# Reading a Helical Face: Binder Mutations Against L-Rhamnose Mutarotase

The target is L-rhamnose mutarotase from Gammaproteobacteria, an enzyme that interconverts the two ring forms of the sugar L-rhamnose. The sequence shown may be one domain of it.

Target sequence: MQQHVLMIDLVDDETMIGEYVAWHASGAVPASVISSIRDSGITAMNIYRVANRLAMVIEVTDDFSFKSKAVSDREDPDVVAWEALMARFQRPLPCAEPGEKWVIGELIFNLTATS

The site is mostly helical. Small alanines (Ala81, Ala84, Ala87) lie among larger nonpolar residues (Trp23, Trp82, Leu85) and charged ones (Asp78, Glu83, Arg88). Beside them runs a loop with Arg91, several prolines, Gly99 and Lys101.

The binder is a 73-residue miniprotein that meets this site with two helices.

Starting binder: NKSIFSLEELEELKEIFSDLGFILFRMYQKFKKENGSDGDGPQLVSEMSKIVVQMQDIADREIQEAEKEEKNQ

The predicted pose of the binder on its target:
């Protein structure tokens, strides 16, 4: 089991931020999108917000691959539709590559590994 | 500056594609409810959704470049 942190910004507008949060309320995310997430090997996902900045913390199986998920997502109309809605609210980080939405954070410190 | 669009034009394009993305999401949900995800309708909506997201990405990147230019002046 591995953990990853990904980051993106939202458009810095109170109304847009509120709508984004509402789309992530319990039961608001389409069931097919939830199934796609679980089927990719993501076993836990939490999204945290500070102002317009988001941090997504995921736990994944050892065989999880971001590359495989990206290919699968591009071929899944349920995910494609959801991403079209999400793109309304999202603002890529300045460091993001072209087409990159959520940027993978680099682990720079692990307290447990320093024992 | 190599953008062929002004900042105002880029923000207008982003707003239009944002609205279109929302509409396409709703259209897809309706097609899926009526016909499942395998018909020609849902596939066309899905392809258009991919294009709309790509256009938003282009607009976002050009806006970010324009804002960097203004800050560096």
């Amino acid at each position: 089991m591995q953990q990853h942190v990904l980051m993106i910004d939202l458009v810095d507008d109170e109304t847009m931020i509120g709508e984004y949060v509402a789309w992530h309320a319990s039961g608001a995310v389409p069931a097919s999108v939830i199934s796609s997430i679980r089927d990719s090997g993501i076993t836990a996902m939490n999204i945290y917000r500070v102002a317009n900045r988001l941090a997504m913390v995921i736990e994944v199986t050892d065989d999880f691959s971001f590359k495989s998920k990206a290919v699968s997502d591009r071929e899944d109309p349920d995910v494609v539709a959801w991403e079209a809605l999400m793109a309304r609210f999202q603002r890529p980080l300045p460091c993001a590559e072209p087409g990159e939405k959520w940027v993978i954070g680099e682990l720079i410190f692990n307290l447990t590994a320093t024992s | 500056n190599k953008s062929i669009f002004s900042l105002e034009e880029l923000e207008e394009l982003k707003e239009i594609f944002s609205d279109l993305g929302f509409i396409l999401f709703r259209m897809y949900q309706k097609f899926k409810k009526e016909n499942g995800s395998d018909g020609d309708g849902p596939q066309l909506v899905s392809e258009m959704s991919k294009i709309v997201v790509q256009m938003q990405d282009i607009a976002d990147r050009e806006i970010q470049e324009a804002e960097k230019e203004e800050k560096n002046q």

Every structure and binding effect here was calculated, not measured in a laboratory. Each variant is built on the best design so far and replaces it only if predicted to bind better; otherwise its mutations are dropped.

## K14H and V53Y

On helix 1, the binder's Lys14 sits near the target's Arg91, two like charges. On helix 2, Val53 packs against the target's Ala84. Does combining K14H with V53Y make this binder stickier to the target?

No, it is predicted to be far less sticky. The model gives no trustworthy pose, so there are no new contacts to read. Tyr53 may be too bulky beside Ala84, but the pair cannot be separated.

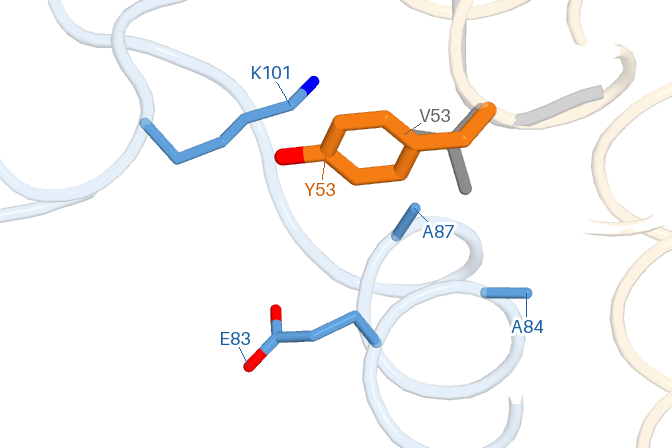
Close-up of V53Y with the target's Glu83, Ala84, Ala87 and Lys101; the old side chain is gray, the new one orange and the target's residues blue. Dashes in these pictures mark polar contacts in a single prediction; a bond that most other predictions lack is treated as absent in the text.

## R61K and Q64R

Both positions are on helix 2. Arg61 packs on the target's Pro98, and Gln64 hydrogen-bonds to the backbone of Pro92. We are deciding which designs to keep, so should the R61K, Q64R variant bind the target worse than the best design so far?

Yes, worse, according to the prediction. Lys61 and Arg64 only graze the loop. The binder's Asp57 gains a salt bridge with Lys101 but gives up its hydrogen bond to Gly99's backbone. Arg64 also brings positive charge towards Arg91, a plausible handicap.

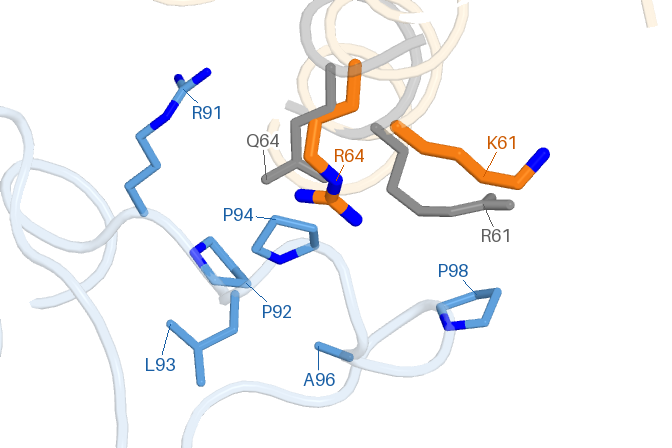
Close-up of R61K and Q64R with the target's Arg91, Pro92, Leu93, Pro94, Ala96 and Pro98.

## S49N and Q56E

On helix 2, Ser49 lightly touches the target's Val80 and Ala84, while Gln56 packs on Ala87 and hydrogen-bonds to its backbone. Tell me whether S49N with Q56E affects how the binder binds the target.

It seems to: predicted binding weakens greatly. No reliable pose emerges. One possible reason is that Glu56 places a negative charge against nonpolar Ala87, though S49N may share the blame.

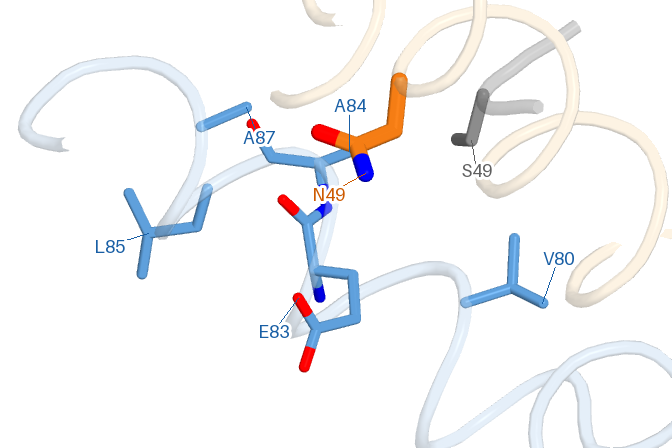
Close-up of S49N, laid onto the earlier design's pose, with the target's Val80, Glu83, Ala84, Leu85 and Ala87.

## S49L and K71A

Ser49 is the same light contact, and Lys71, further along helix 2, has no steady contact with the target. Does S49L plus K71A make this binder stickier?

No, less sticky, by the model's estimate. Leu49 does pack on the target's Ala81, and Asp57 and Asp60 both form salt bridges with Lys101. Gln64 now bonds to Leu93's backbone. But Ser18 loses its hydrogen bond to Arg88, Phe25 its packing on Pro30, and Lys50 its bond to Arg74's backbone. Perhaps the larger Leu49 shifts the helices at the expense of these contacts.

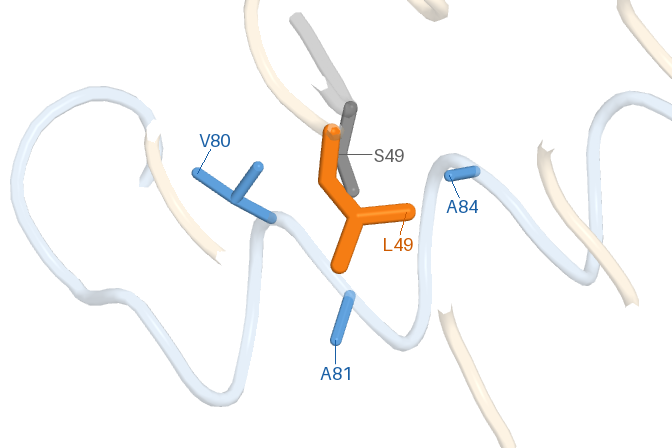
Close-up of S49L with the target's Val80, Ala81 and Ala84.

## K32F and R61I

On helix 1, Lys32 forms a salt bridge with the target's Asp78 and a hydrogen bond to Ser32. On helix 2, Arg61 packs on Pro98. Should the K32F, R61I variant bind worse than the best design so far?

Yes, much worse is the prediction, with no dependable pose. Phe32 cannot pair with Asp78's charge, which may explain much of the loss, but R61I changed at the same time.

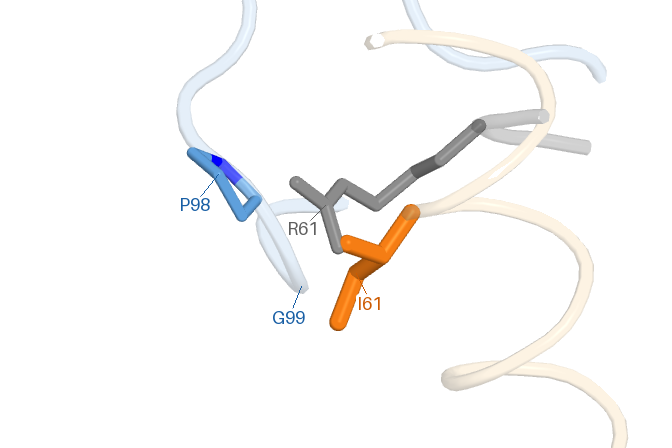
Close-up of R61I with the target's Pro98 and Gly99.

## Y28V and S46V

Helix 1's Tyr28 packs on the target's Pro77, Asp78 and Ala81 and hydrogen-bonds to Asp78. Helix 2's Ser46 lightly touches Pro77 and Val80. Tell me whether Y28V with S46V affects binding.

It appears to: binding is predicted to weaken greatly, and the pose cannot be trusted. Val28 is smaller and cannot hydrogen-bond to Asp78 through its side chain, a likely but unisolated cause.

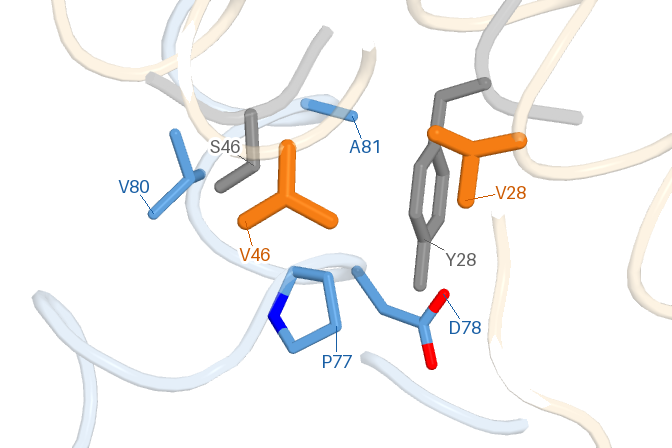
Close-up of Y28V and S46V with the target's Pro77, Asp78, Val80 and Ala81.

## Y28W and R61H

Here Tyr28, with the same contacts, is exchanged for another aromatic, while Arg61 leaves Pro98 to a histidine. Does Y28W with R61H make the binder stickier?

No, it is predicted to be about equally sticky, so the best design so far stays. Trp28 still packs on Pro77 and Ala81 and bonds to Asp78, and His61 still packs on Pro98. Ser49 and Val53 gain packing on Val80 and Glu83, while Ser18 loses its hydrogen bond to Arg88. Trp keeps both the ring and a polar group, which may be why it is tolerated.

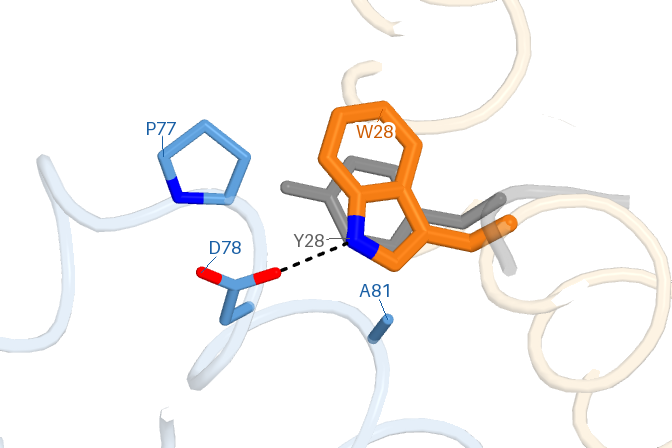
Close-up of Y28W with the target's Pro77, Asp78 and Ala81.

## K32I and R61K

Lys32, partner of the target's Asp78 and Ser32, becomes nonpolar again, while Arg61 by Pro98 keeps its positive charge as lysine. Would you expect the K32I, R61K variant to bind worse than the best design so far?

Yes, far worse, as modelled, and again without a usable pose. Ile32, like Phe32 before it, offers Asp78 no charge. That fits both results, although position 61 also changed each time.

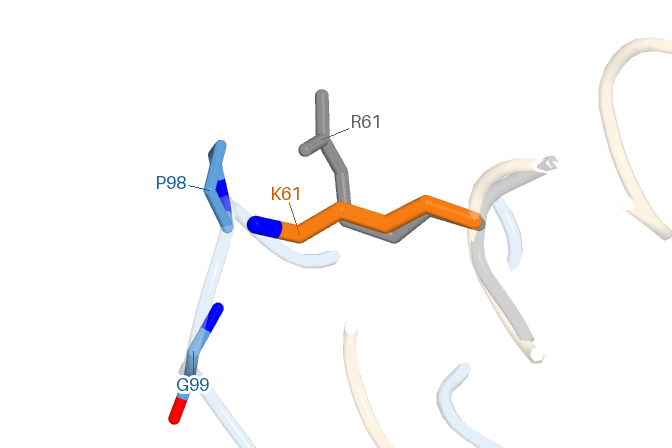
Close-up of R61K, laid onto the earlier design's pose, with the target's Pro98 and Gly99.

## D57V and Q64E

On helix 2, Asp57 hydrogen-bonds to the backbone of the target's Gly99, and Gln64 to that of Pro92. Tell me whether D57V with Q64E affects how the binder binds.

It seems to: predicted binding weakens greatly, and no pose is reliable. Val57 has no polar side chain to hold Gly99's backbone, which may matter; Q64E's share is unknown.

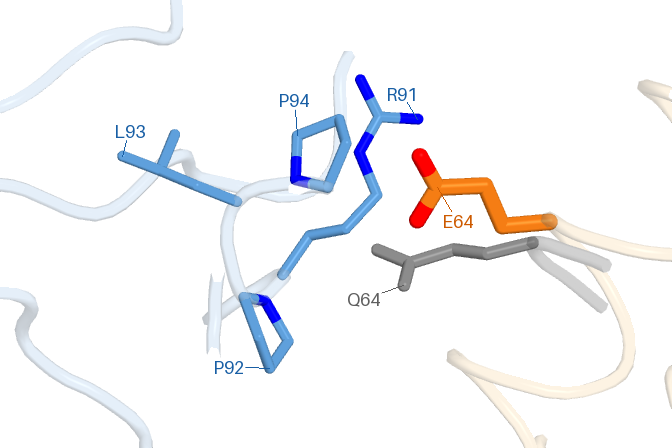
Close-up of Q64E with the target's Arg91, Pro92, Leu93 and Pro94.

## S18G and Q64D

Helix 1's Ser18 packs on the target's Arg88 and hydrogen-bonds to it. Gln64 holds Pro92's backbone. Does S18G with Q64D make this binder stickier?

No, far less sticky is the prediction, with no pose worth interpreting. Gly18 has no side chain to reach Arg88, and glycine tends to loosen helices. Either could contribute, but the pair leaves Q64D unjudged.

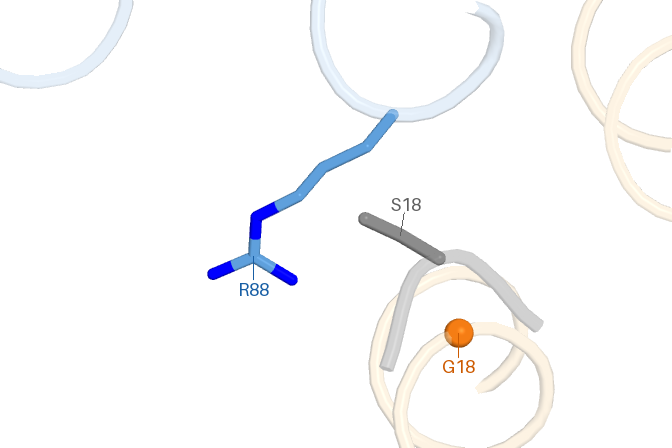
Close-up of S18G, laid onto the earlier design's pose, with the target's Arg88.

## Q29Y and V53I

Helix 1's Gln29 only brushes the target's Ala81, and helix 2's Val53 packs on Ala84. Should the Q29Y, V53I variant bind worse than the best design so far?

No, it should bind better, the model predicts, and both mutations are carried forward. Tyr29 packs on Pro30, Asp78 and Ala81, and hydrogen-bonds to Ser32 and to Asp78's backbone. Ile53 packs on Glu83 as well as Ala84. Tyrosine's ring and hydroxyl suit this mixed surface, though the gain belongs to the pair.

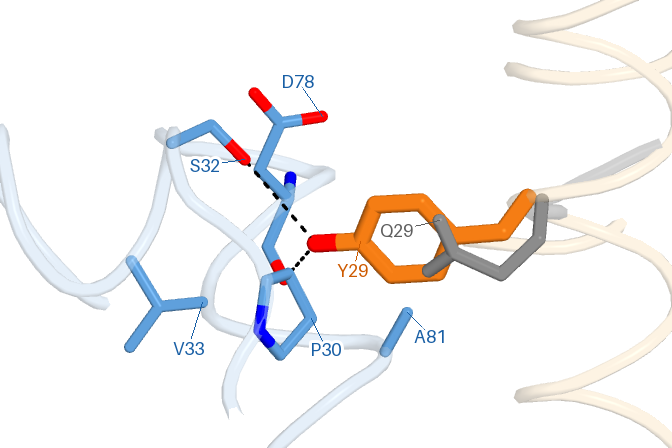
Close-up of Q29Y with the target's Pro30, Ser32, Val33, Asp78 and Ala81.

## F25V and K50R

Helix 1's Phe25 packs on the target's Trp23, Pro30, Ala81, Trp82 and Leu85. Helix 2's Lys50 packs on Val80 and bonds to Arg74's backbone. Tell me whether F25V with K50R affects binding.

It seems to: binding is predicted to weaken greatly, with the pose lost. Val25 is too small to fill Phe25's broad nonpolar contact, a probable cause, though K50R came with it.

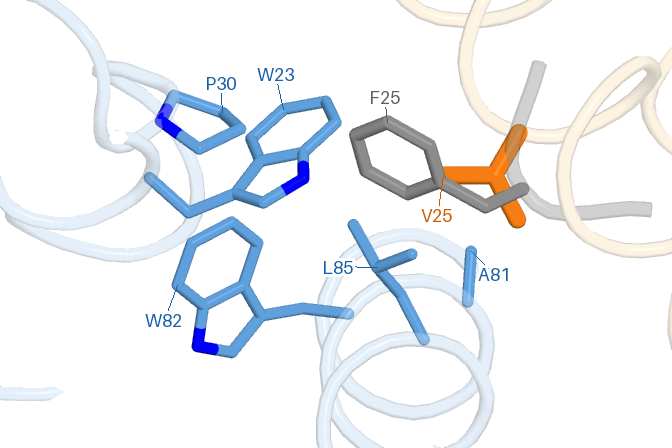
Close-up of F25V with the target's Trp23, Pro30, Ala81, Trp82 and Leu85.

## D19N and Y29L

Both are on helix 1. Asp19 forms a salt bridge with the target's Arg88, and the recently added Tyr29 touches Pro30, Ser32, Asp78 and Ala81. Does D19N with Y29L make the binder stickier?

No, less sticky, the prediction says. Asn19 keeps a hydrogen bond to Arg88 but not the charge pairing, and Leu29 makes no steady contact. Lys14 also moves out of Arg91's range. Leucine's lack of a polar group may cost it Tyr29's hydrogen bonds, but the two mutations are not separated.

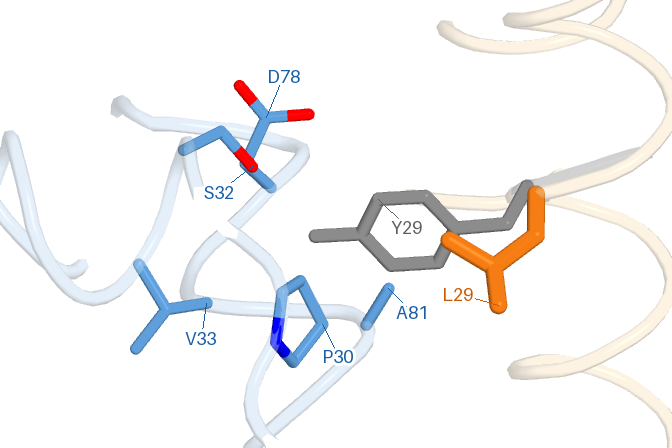
Close-up of Y29L with the target's Pro30, Ser32, Val33, Asp78 and Ala81.

## Q56M and Q64D

On helix 2, Gln56 hydrogen-bonds to the backbone of the target's Ala87, and Gln64 to that of Pro92. Should the Q56M, Q64D variant bind worse than the best design so far?

No, better binding is predicted, and both mutations are carried forward. Met56 packs on Ala87, and Asp64 forms a salt bridge with Arg91. Phe22 now packs on Trp23, and Asp60 shifts its packing from Pro92 to Arg91, adding a hydrogen bond from its own backbone. Lys50 loses its bond to Arg74's backbone. Nonpolar and charge matching may both help; neither is isolated.

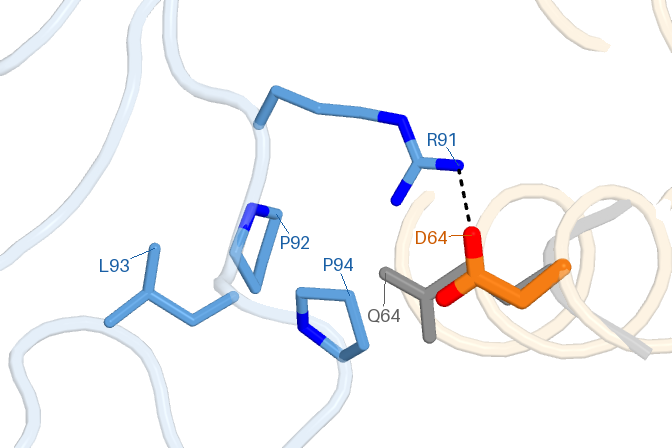
Close-up of Q64D with the target's Arg91, Pro92, Leu93 and Pro94.

## K14H and Q54D

Helix 1's Lys14 sits near the target's like-charged Arg91, and helix 2's Gln54 has no steady contact. Tell me whether K14H with Q54D affects how the binder binds.

It doesn't appear to: predicted binding is about the same, so the best design so far stays. His14 makes no steady contact. Asp54 pairs with Arg74, and Lys50 with Glu75, though Lys50 also crowds Arg74. Lys32 loses packing on Asp78, and Asp60 its backbone hydrogen bond to Arg91. Gains and losses may simply cancel.

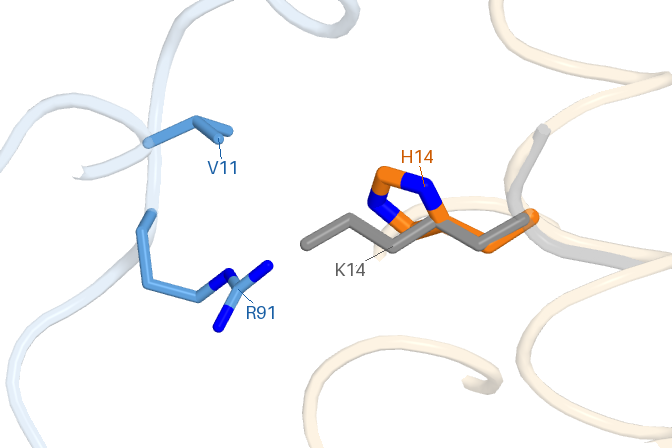
Close-up of K14H with the target's Val11 and Arg91.

## K14H and F25V

The same Lys14 change now accompanies the loss of Phe25's ring from its pocket of Trp23, Pro30, Ala81, Trp82 and Leu85. Does K14H with F25V make this binder stickier?

No, far less sticky, by prediction, and no pose holds up. Since K14H was tolerated alongside Q54D, the smaller Val25 is the likelier culprit.

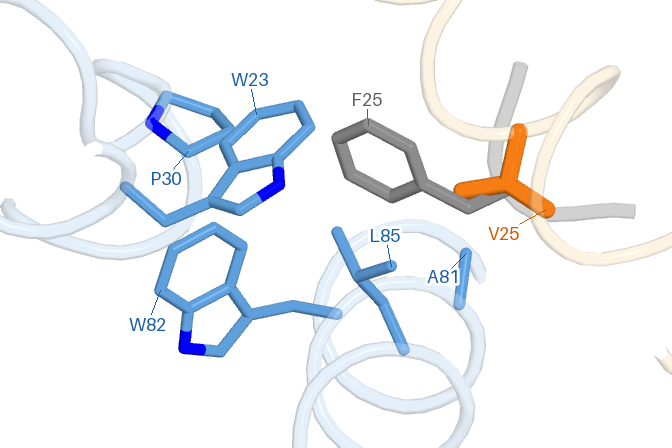
Close-up of F25V, in the variant that also carries K14H, with the target's Trp23, Pro30, Ala81, Trp82 and Leu85.

## S49M and D60N

On helix 2, Ser49 lightly touches the target's Val80, Ala81 and Ala84. Asp60 packs on Arg91, forms a salt bridge with it and hydrogen-bonds to it through its own backbone. Should the S49M, D60N variant bind worse than the best design so far?

Yes, worse, the model expects. Met49 packs on Ala81 and Ala84, and Tyr28 gains a bond to Asp78's backbone. But uncharged Asn60 only packs on Arg91, and Phe22, Phe25 and Tyr29 lose contacts with Trp23, Pro30 and Ser32. The lost charge pairing may matter, as may Met49's bulk.

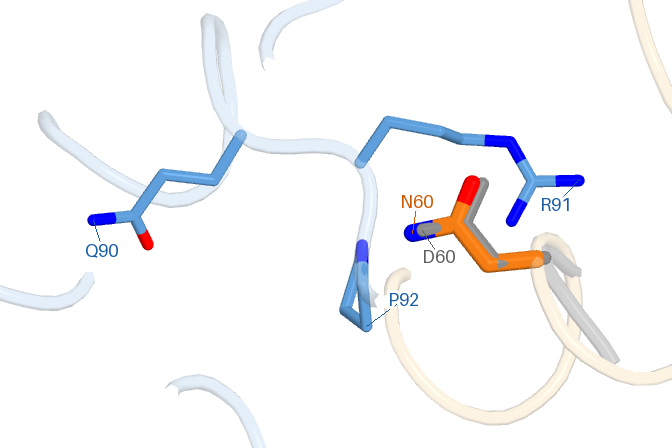
Close-up of D60N with the target's Gln90, Arg91 and Pro92.

## D19S and D60Q

Two acids change: Asp19 on helix 1, paired with the target's Arg88, and Asp60 on helix 2, paired with Arg91. Tell me whether D19S with D60Q affects binding.

It seems to: predicted binding weakens greatly. Ser19 makes no steady contact, and Gln60 packs on Arg91 and Pro92 without a salt bridge. Lys14, Phe22 and Lys32 lose their contacts with Arg91, Trp23 and Ser32. Removing two negative charges facing arginines is a reasonable explanation.

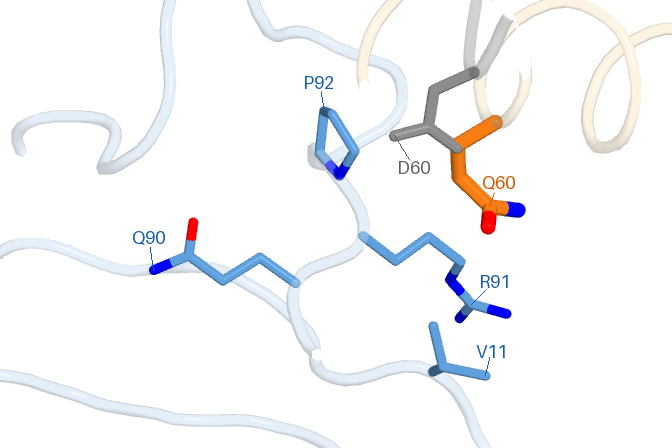
Close-up of D60Q with the target's Val11, Gln90, Arg91 and Pro92.

## F25V and D60N

Phe25's nonpolar contacts and Asp60's pairing with the target's Arg91 are altered together. Does F25V with D60N make the binder stickier?

No, far less sticky is the prediction, and the pose is unreliable. Val25's smaller surface again fits the result, with D60N perhaps adding to it.

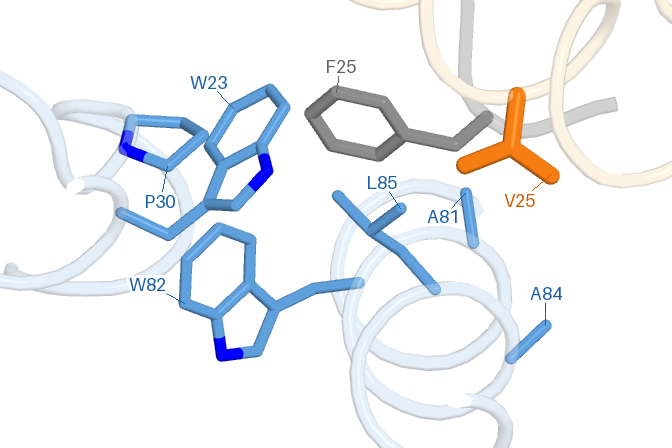
Close-up of F25V, in the variant that also carries D60N, with the target's Trp23, Pro30, Ala81, Trp82, Ala84 and Leu85.

## The best design overall

The overall best carries Q29Y, V53I, Q56M and Q64D. It is predicted to bind far better than the starting binder, through a confidently modelled interface.

Final binder: NKSIFSLEELEELKEIFSDLGFILFRMYYKFKKENGSDGDGPQLVSEMSKIVIQMMDIADREIDEAEKEEKNQ

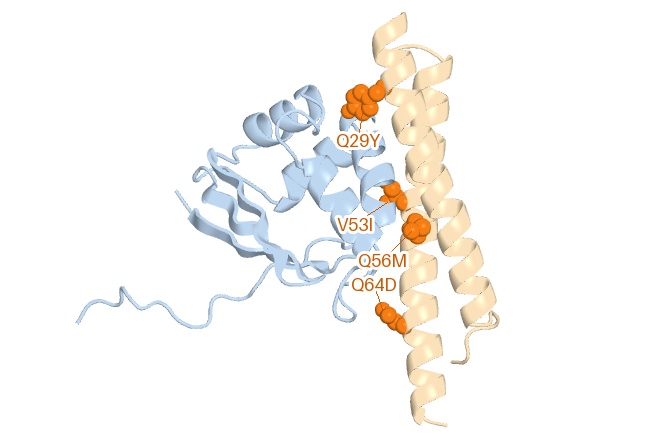
The whole final complex, with the target pale blue, the binder pale orange and the side chains that differ from the start shown as orange spheres.

## What this target wants from a binder

The predictions favor a large aromatic at position 25, against the target's Trp23, Trp82 and Leu85: valine there accompanies a large loss with three different partners. Position 28 favors an aromatic that can also hydrogen-bond to Asp78; Tyr and Trp both serve. Tyr29 looks better than Gln or Leu, though always in paired changes.

Charge should answer charge. Lys32 suits Asp78, Asp19 suits Arg88, and Asp60 and Asp64 suit Arg91. Asp64 succeeded beside Met56 but not beside Gly18, so its context matters. Asp57 seems worth keeping for Gly99's backbone, and Ser18 for Arg88.

Near the alanines, modest nonpolar side chains are favored: Ile53 and Met56. Position 49 seems best left as small serine, since Asn, Leu and Met all came with losses. Position 14 looks tolerant, and position 61 remains unresolved.

What to avoid, then, is shrinking Phe25, putting nonpolar residues opposite Asp78 at position 32, neutralizing the acids that face arginines, and, more tentatively, placing a charge at 56 or a bulky ring at 53.